# Designing a minibinder for an Amycolatopsis DUF732 domain-containing protein

Target, a DUF732 domain-containing protein from Amycolatopsis: MRTRKTMAVLALALVLAGCGSEAGPTPKGGGEVATDPAALATKLRVYTADTCFTAPEQQAPKGCAKYVTELGGTVGMVRQQVSAKHPNLNALADALDKNVAAYRAAQCDAVEAPGNPCSATLRAIADSVRDIKQVIDTQIANG

Starting binder: GQQSSSSDEDKEMPKMSEEFQKEAEKFKRRGGEIPKEFARDFMRKWGFDPDDDLIDYLYYRYLA

Here is the predicted structure of the unmutated complex.
């Protein structure tokens, strides 16, 4: 019972390596999806709420410039979803790409008044997006 | 306005879009600029993980 040892307090050493908690995604397991189909479906849902989609002929074509640019940026994502189950997606991506190019070629980003060719081009873009979204939503629902 | 049974809690996207625009209108009326990080934080609070392109679209289409 005669032991009085109150000396030598060791401080904890810092552990620098082996953190592994930085920048890494921490999947919680189950229910998490970071695939191109889900990301594309989210974008299409946001873009189809735009009045450039719901009422294209009523818009000043120049006011749809950002909407059209964003849809042009999705063409590559659509092509990545092409498969034997959805062979029509390649043709739909081609149609969207051509109509985005037509909007640009007609300089619709400088046209204030509704009217052709810009209003018809916006309608064609909206139709292509609707068809693409229908396929993408079906693909997500199936699995 | 029609009332309906709340059986579809997963259909929050249209409601979120409406609230986003209402918040943006309030900021615009105060004369302040809304930073892009506001749009990202808003989307994340609703359970989305938007990329920078979607944030940029939301900002320039609705906030600027």
């Amino acid at each position: 019972m005669r032991t009085r040892k109150t000396m030598a307090v060791l401080a904890l050493a810092l552990v620098l390596a082996g953190c592994g908690s930085e920048a890494g995604p921490t999947p919680k397991g189950g229910g998490e999806v970071a695939t191109d189909p889900a990301a594309l479906a989210t974008k299409l849902r946001v873009y189809t709420a735009d009045t450039c989609f719901t009422a294209p002929e009523q818009q000043a074509p120049k006011g749809c410039a950002k909407y059209v640019t964003e849809l042009g940026g999705t063409v590559g994502m659509v092509r990545q979803q092409v498969s034997a189950k959805h062979p029509n997606l390649n043709a739909l991506a081609d149609a969207l790409d051509k109509n985005v190019a037509a909007y640009r070629a007609a300089q619709c980003d400088a046209v204030e008044a509704p009217g052709n060719p810009c209003s018809a081009t916006l309608r064609a873009i909206a139709d292509s997006v609707r068809d693409i979204k229908q396929v993408i939503d079906t693909q997500i629902a199936n699995g | 306005g029609q009332q309906s049974s709340s059986s579809d809690e997963d259909k929050e996207m249209p409601k979120m879009s409406e609230e986003f625009q209402k918040e943006a209108e309030k900021f615009k009326r105060r004369g302040g600029e809304i930073p892009k990080e506001f749009a990202r934080d808003f989307m994340r609070k609703w359970g989305f993980d938007p990329d920078d392109d979607l944030i940029d679209y939301l900002y320039y289409r609705y906030l600027a």

Every structure and outcome here is predicted by a model, and none has been measured.

1. We begin with binder mutations M13→Q + Y57→M, which are computed to be unfavorable. Neither the starting design nor this variant can be placed reliably on the target, so contacts offer no explanation. The starting design remains our incumbent, the best so far.

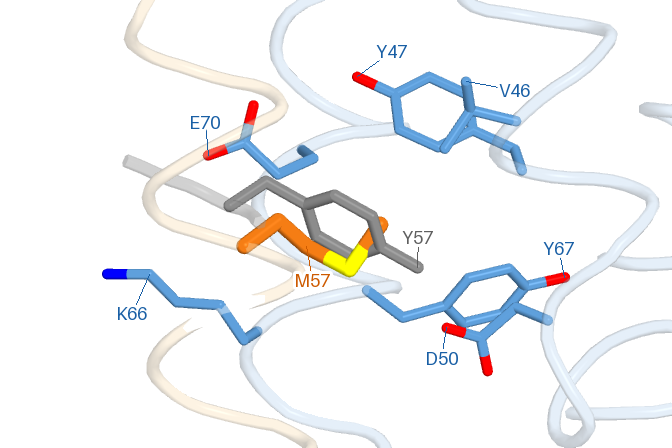
Y57→M with target V46, Y47, D50 and E70, showing the old side chain in gray, the new one in orange and target residues in blue. In every panel, a dashed line is a polar contact in that particular model; the text follows the consensus of the predictions, so the two can differ.

2. Next comes D53→H + Y62→E, a pair predicted to destabilize the complex. Both sit in the binder's third helix, where an acid is removed and an aromatic ring becomes an acid. The binding mode is still uncertain, and so is the cause.

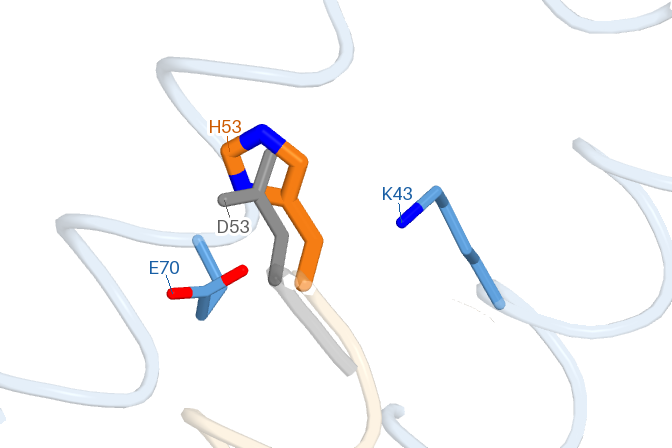
D53→H with target K43 and E70.

3. R30→Q + W46→Y + D52→E + Y60→W is computed to be about neutral. These mostly conservative mutations span all three binder helices and leave its placement unresolved, so we keep the incumbent.

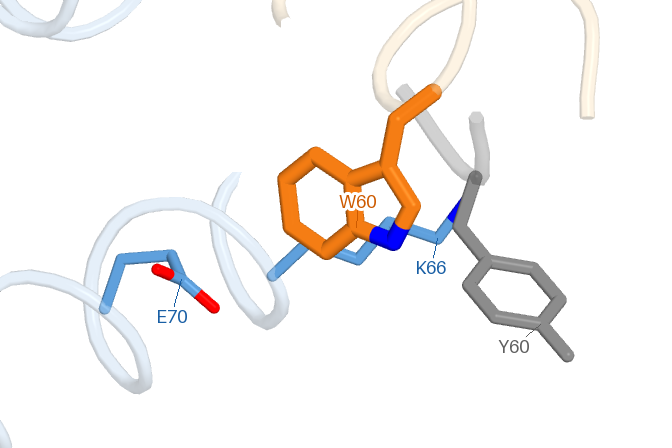
Y60→W with target K66 and E70.

4. With E18→A + D49→E, predicted stability hardly moves. Removing an acid from the first helix and lengthening one in a loop yields no dependable binding mode, and neither mutation is kept.

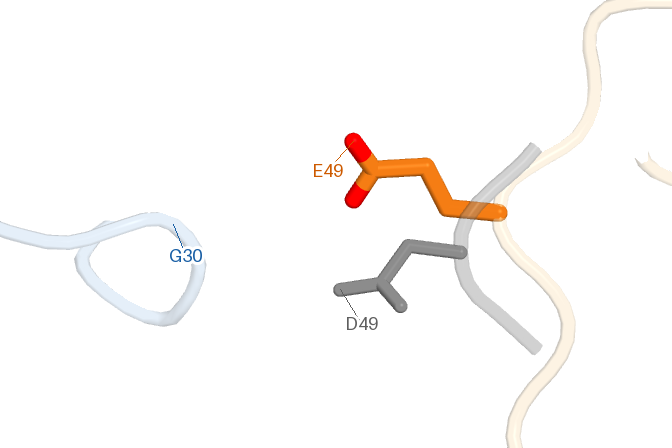
D49→E with target G30.

5. M13→F + P14→D, in the first helix, comes out neutral in the prediction. We can now see an interface: binder F13 rests against target R45 and V46, while binder D14 finds no lasting partner. That contact brings no net advantage, and the incumbent stays.

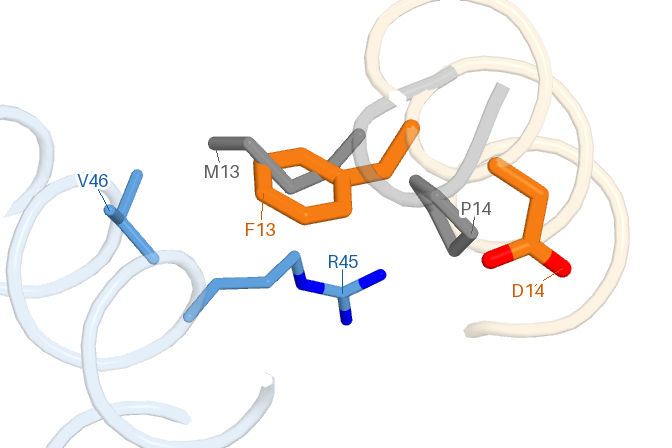
M13→F + P14→D with target R45 and V46, the old binder superimposed on the new pose.

6. S17→V + Y60→R is predicted to stabilize the complex and becomes the incumbent. The binder now has a defined placement, with its R60, in the third helix, making a backbone hydrogen bond to target K66. Its V17, in the first helix, has no consistent contact. Arginine may suit the nearby acidic target E70, but the mutations arrive together and we cannot divide the credit.

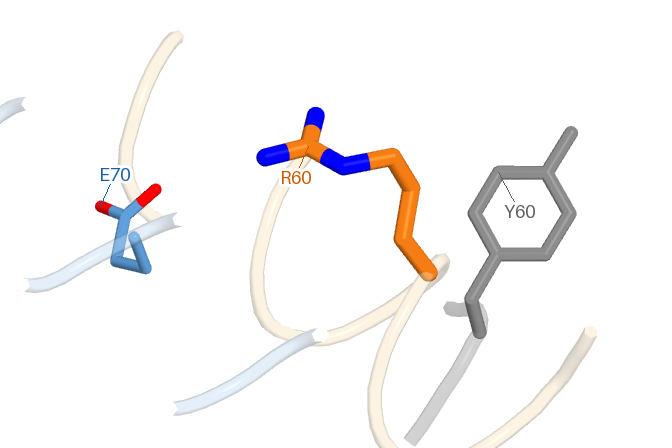
Y60→R with target E70.

7. In the third helix, L58→Y + R60→E is computed to be unfavorable. Binder position 58 only grazes target V46 with either side chain, while E60 loses the backbone hydrogen bond to target K66. Binder F48 and L54 gain packing, but binder P14 leaves target A49, and binder Y62 loses its hydrogen bond to target D50. Those losses, with the charge reversal, plausibly outweigh the gains.

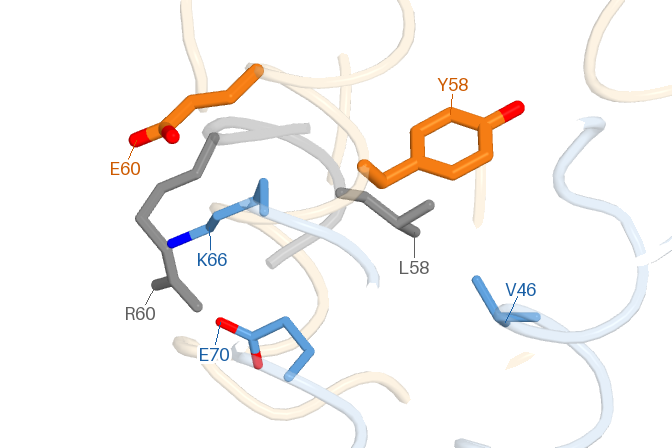
L58→Y + R60→E with target V46, K66 and E70.

8. L54→W + Y62→A is predicted to destabilize the complex severely. In the incumbent, L54 nestles against target T42, K43 and V46, and Y62 hydrogen-bonds to target D50. The variant has no reliable placement. Tryptophan may be too bulky for that patch, and alanine's side chain cannot hydrogen-bond, so either could be responsible.

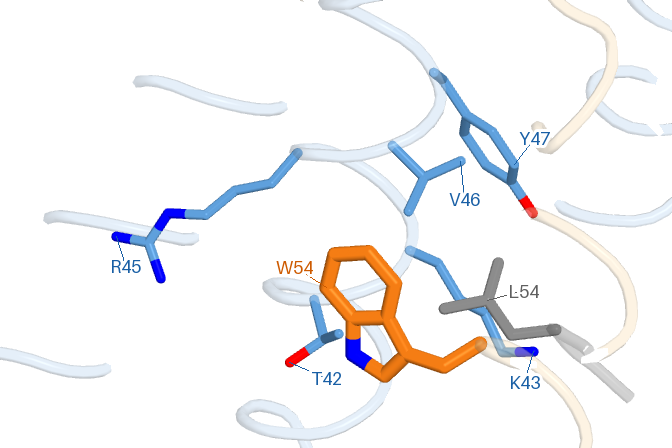
L54→W with target T42, K43 and V46, the variant superimposed on the earlier pose.

9. For L58→A + R60→E, the computed effect is unfavorable. Alanine gives up a marginal contact with target V46, and binder E60 lies against target K66 without the backbone hydrogen bond. Despite new packing elsewhere, binder P14 again parts from target A49, and binder Y62 from target D50. Seeing the same losses as in variant 7 casts suspicion on the shared glutamate, although both variants also remove binder L58.

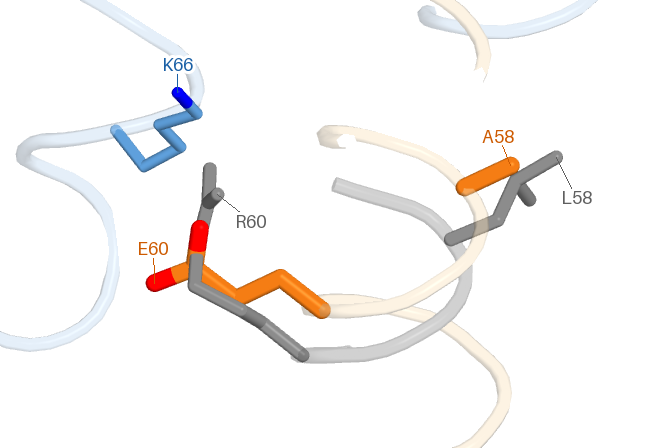
L58→A + R60→E with target K66, the old binder superimposed on the new pose.

10. D10→E + L54→Y is predicted to destabilize the complex. In the first helix, binder D10 forms salt bridges with target R45 and K133, whereas E10 keeps only the latter and lies near the acidic target D137. Of leucine's target partners, binder Y54 retains only V46. The binder shifts: its R61 gains a hydrogen bond to the backbone of target G63, but its M13 leaves target R45 and V46, and its D51 loses a salt bridge to target K43. The larger side chains may be displacing it.

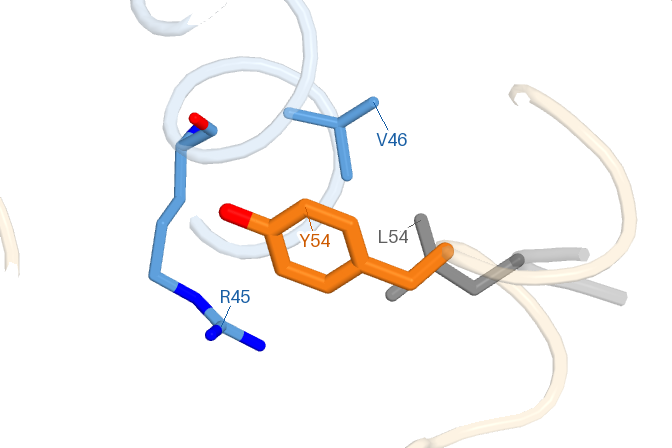
L54→Y with target R45 and V46, the old binder superimposed on the new pose.

11. L54→P + L58→E + R61→E + A64→E is computed to be highly unfavorable. No clear binding mode survives. Binder L58 and A64 only brush the target in the incumbent, so the other sites are likelier causes. Proline can distort the third helix where leucine meets target T42, K43 and V46, and glutamate at binder position 61 would repel target D50, arginine's salt-bridge partner.

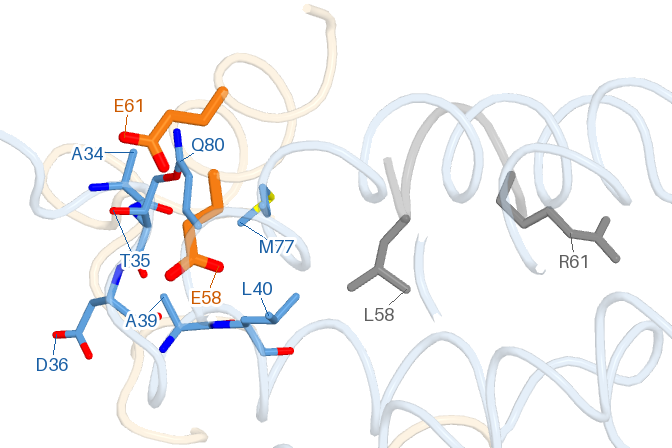
L58→E + R61→E with target D36, A39, L40 and M77, the variant superimposed on the earlier pose.

12. Now take M43→F + R61→L, predicted to destabilize the complex greatly. Binder M43, in the second helix, only skims target V46, while binder R61 pairs with target D50. After mutation the placement becomes uncertain. Leucine cannot replace that salt bridge, which again suggests the arginine matters, though phenylalanine could also disturb the binder's own fold.

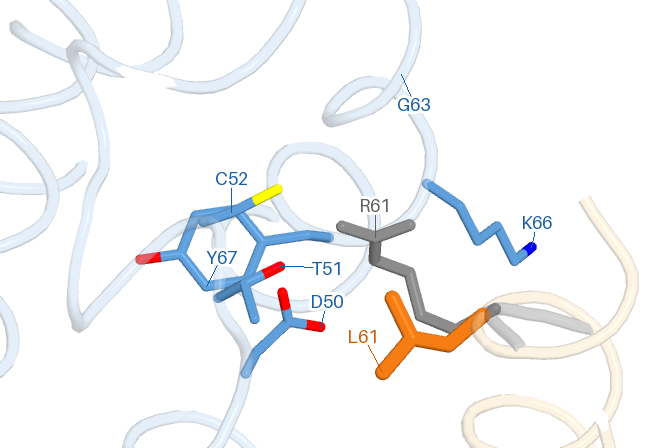
R61→L with target D50, G63, K66 and Y67.

13. S6→P + E9→I + E18→A + A64→Q is computed to be favorable, and all four mutations enter the incumbent. In the first helix, binder I9 lies against target R45 as glutamate did, but without the salt bridge. Binder P6 and the terminal Q64 remain at the fringes of target R45 and K66, respectively, and binder A18 has no regular partner. Binder P14 even loses its contact with target A49. The contacts do not explain this gain.

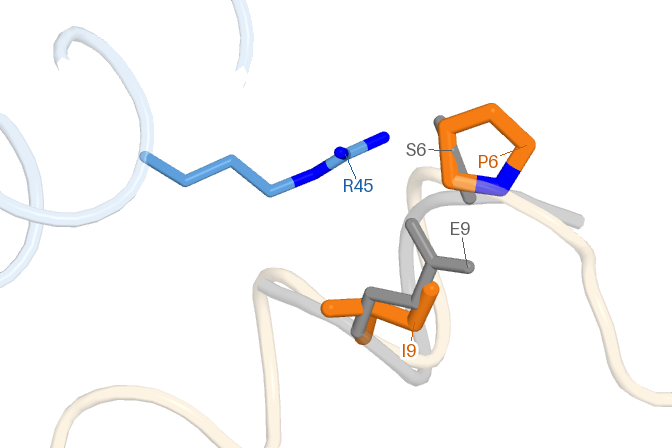
S6→P + E9→I with target R45.

14. With M43→I + D52→T + L54→A + Y62→K, the prediction is strongly unfavorable. The binder no longer settles into a clear position. Its M43 and D52 contribute little direct contact in the incumbent. More likely, alanine is too small to replace leucine against target K43 and V46, or lysine, despite its complementary charge, cannot reproduce tyrosine's hydrogen bond to target D50.

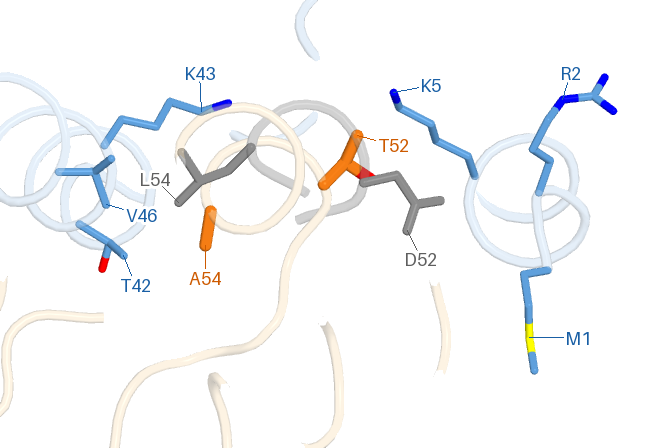
D52→T + L54→A with target T42, K43 and V46, the variant superimposed on the earlier pose.

15. I9→E + R30→Q + R60→W + Y62→F is predicted to destabilize the complex. Binder E9 recovers its salt bridge to target R45, and binder position 30 stays off the interface. Binder W60 keeps the backbone hydrogen bond to target K66 and adds packing against target K66 and T69. But the binder shifts, and its F62, lacking a hydroxyl, cannot hydrogen-bond to target D50. Losing that bond or arginine's charge may cost more than the new contacts return.

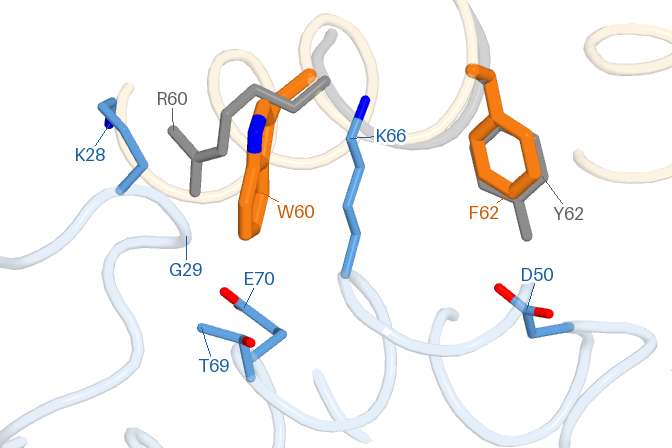
R60→W + Y62→F with target D50, K66, T69 and E70.

16. I9→Q + R60→K leaves predicted stability about the same, so the incumbent stands. Binder Q9 stays against target R45 and adds a hydrogen bond to it. Binder K60 preserves both the positive charge and the backbone hydrogen bond to target K66, which may be why it is tolerated.

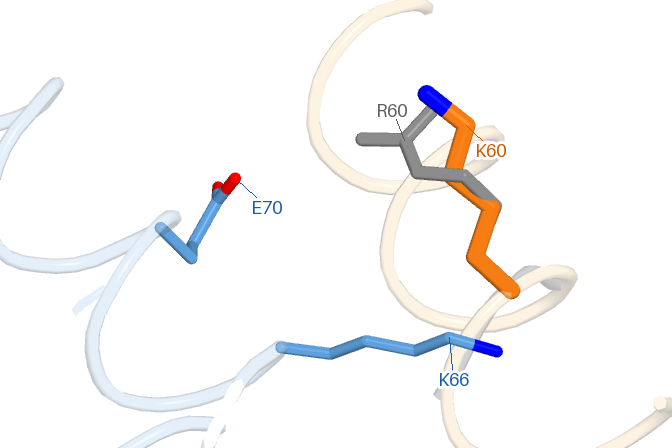
R60→K with target K66 and E70.

17. M13→L + Y57→L is computed to be very unfavorable. In the incumbent, M13 covers target R45 and V46, while Y57, in the third helix, sits against target Y47, Y67 and E70 and hydrogen-bonds to target D50. The variant cannot be placed with confidence. Leucine offers neither methionine's flexible reach nor tyrosine's ring and hydroxyl, so hydrophobicity alone seems insufficient at one or both sites.

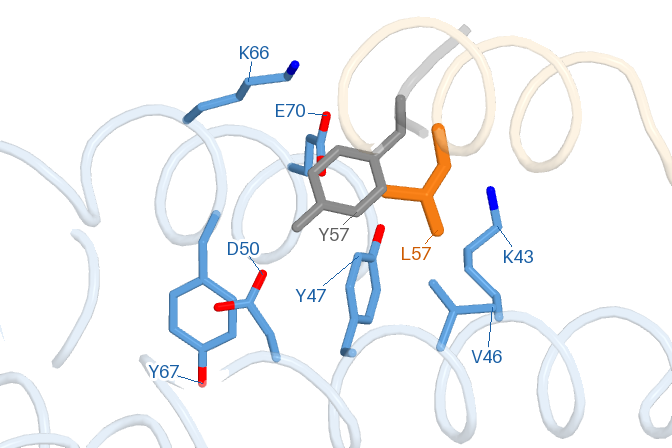
Y57→L with target Y47, D50, Y67 and E70.

18. D53→I + L54→I is predicted to stabilize the complex substantially and becomes the incumbent. Where binder D53 hardly reaches target K43, I53 lies across target A39, T42 and K43. Binder I54 keeps target V46 and trades target K43 for T42. The binder shifts, returning its P14 to target A49. There are costs: its D51 loses the salt bridge to target K43, its Y57 leaves target Y67, and its K28 and R60 approach the like charges of target K66 and K43, respectively. Covering more nonpolar surface on the target helix plausibly outweighs them.

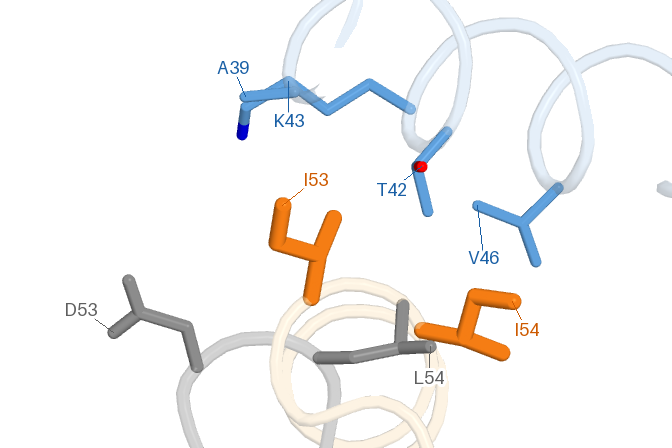
D53→I + L54→I with target A39, T42, K43 and V46, the old binder superimposed on the new pose.

Variant 18 is the best overall, with a confidently modelled interface and a complex predicted to be far more favorable than the starting one. It carries S6→P + E9→I + S17→V + E18→A + D53→I + L54→I + Y60→R + A64→Q.

Final binder: GQQSSPSDIDKEMPKMVAEFQKEAEKFKRRGGEIPKEFARDFMRKWGFDPDDIIIDYLYRRYLQ

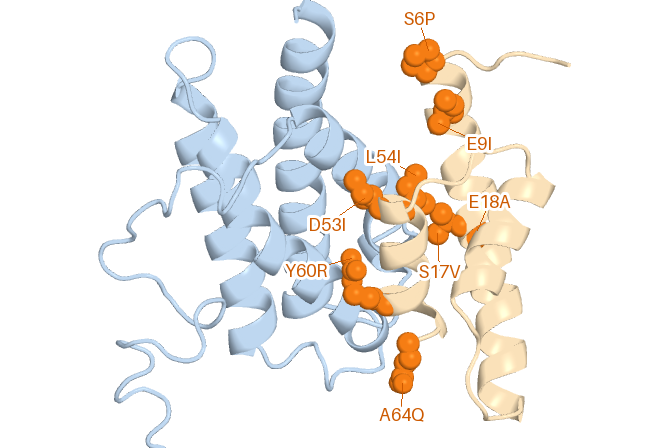
The final complex, with the target in pale blue, the binder in pale orange and side chains that differ from the start as orange spheres.

So what does this target want? Every variant combines mutations, so preferences at single positions are inferences. The predictions favor nonpolar cover along the target helix running through A39, T42, K43, R45, V46 and A49. Binder I53 and I54 cover one end, and binder M13, P14 and V17 the other, with binder Q21 hydrogen-bonding to target T51 just beyond.

They also favor polar partners around target D50: tyrosine hydroxyls at binder positions 57 and 62, and arginine at 61. Binder Y57 also rests on target V46, Y47 and E70, while binder R61 lies along target K66 and Y67 and hydrogen-bonds to the backbone of target G63. At binder position 60, a positive side chain looks suitable: arginine forms a salt bridge with target E70 in the final model, and lysine appears tolerated in an earlier design.

The predictions argue against acids at binder positions 60 and 61, against large aromatics, alanine or proline at 54, and against removing the side chains that engage target D50, even when new contacts appear elsewhere.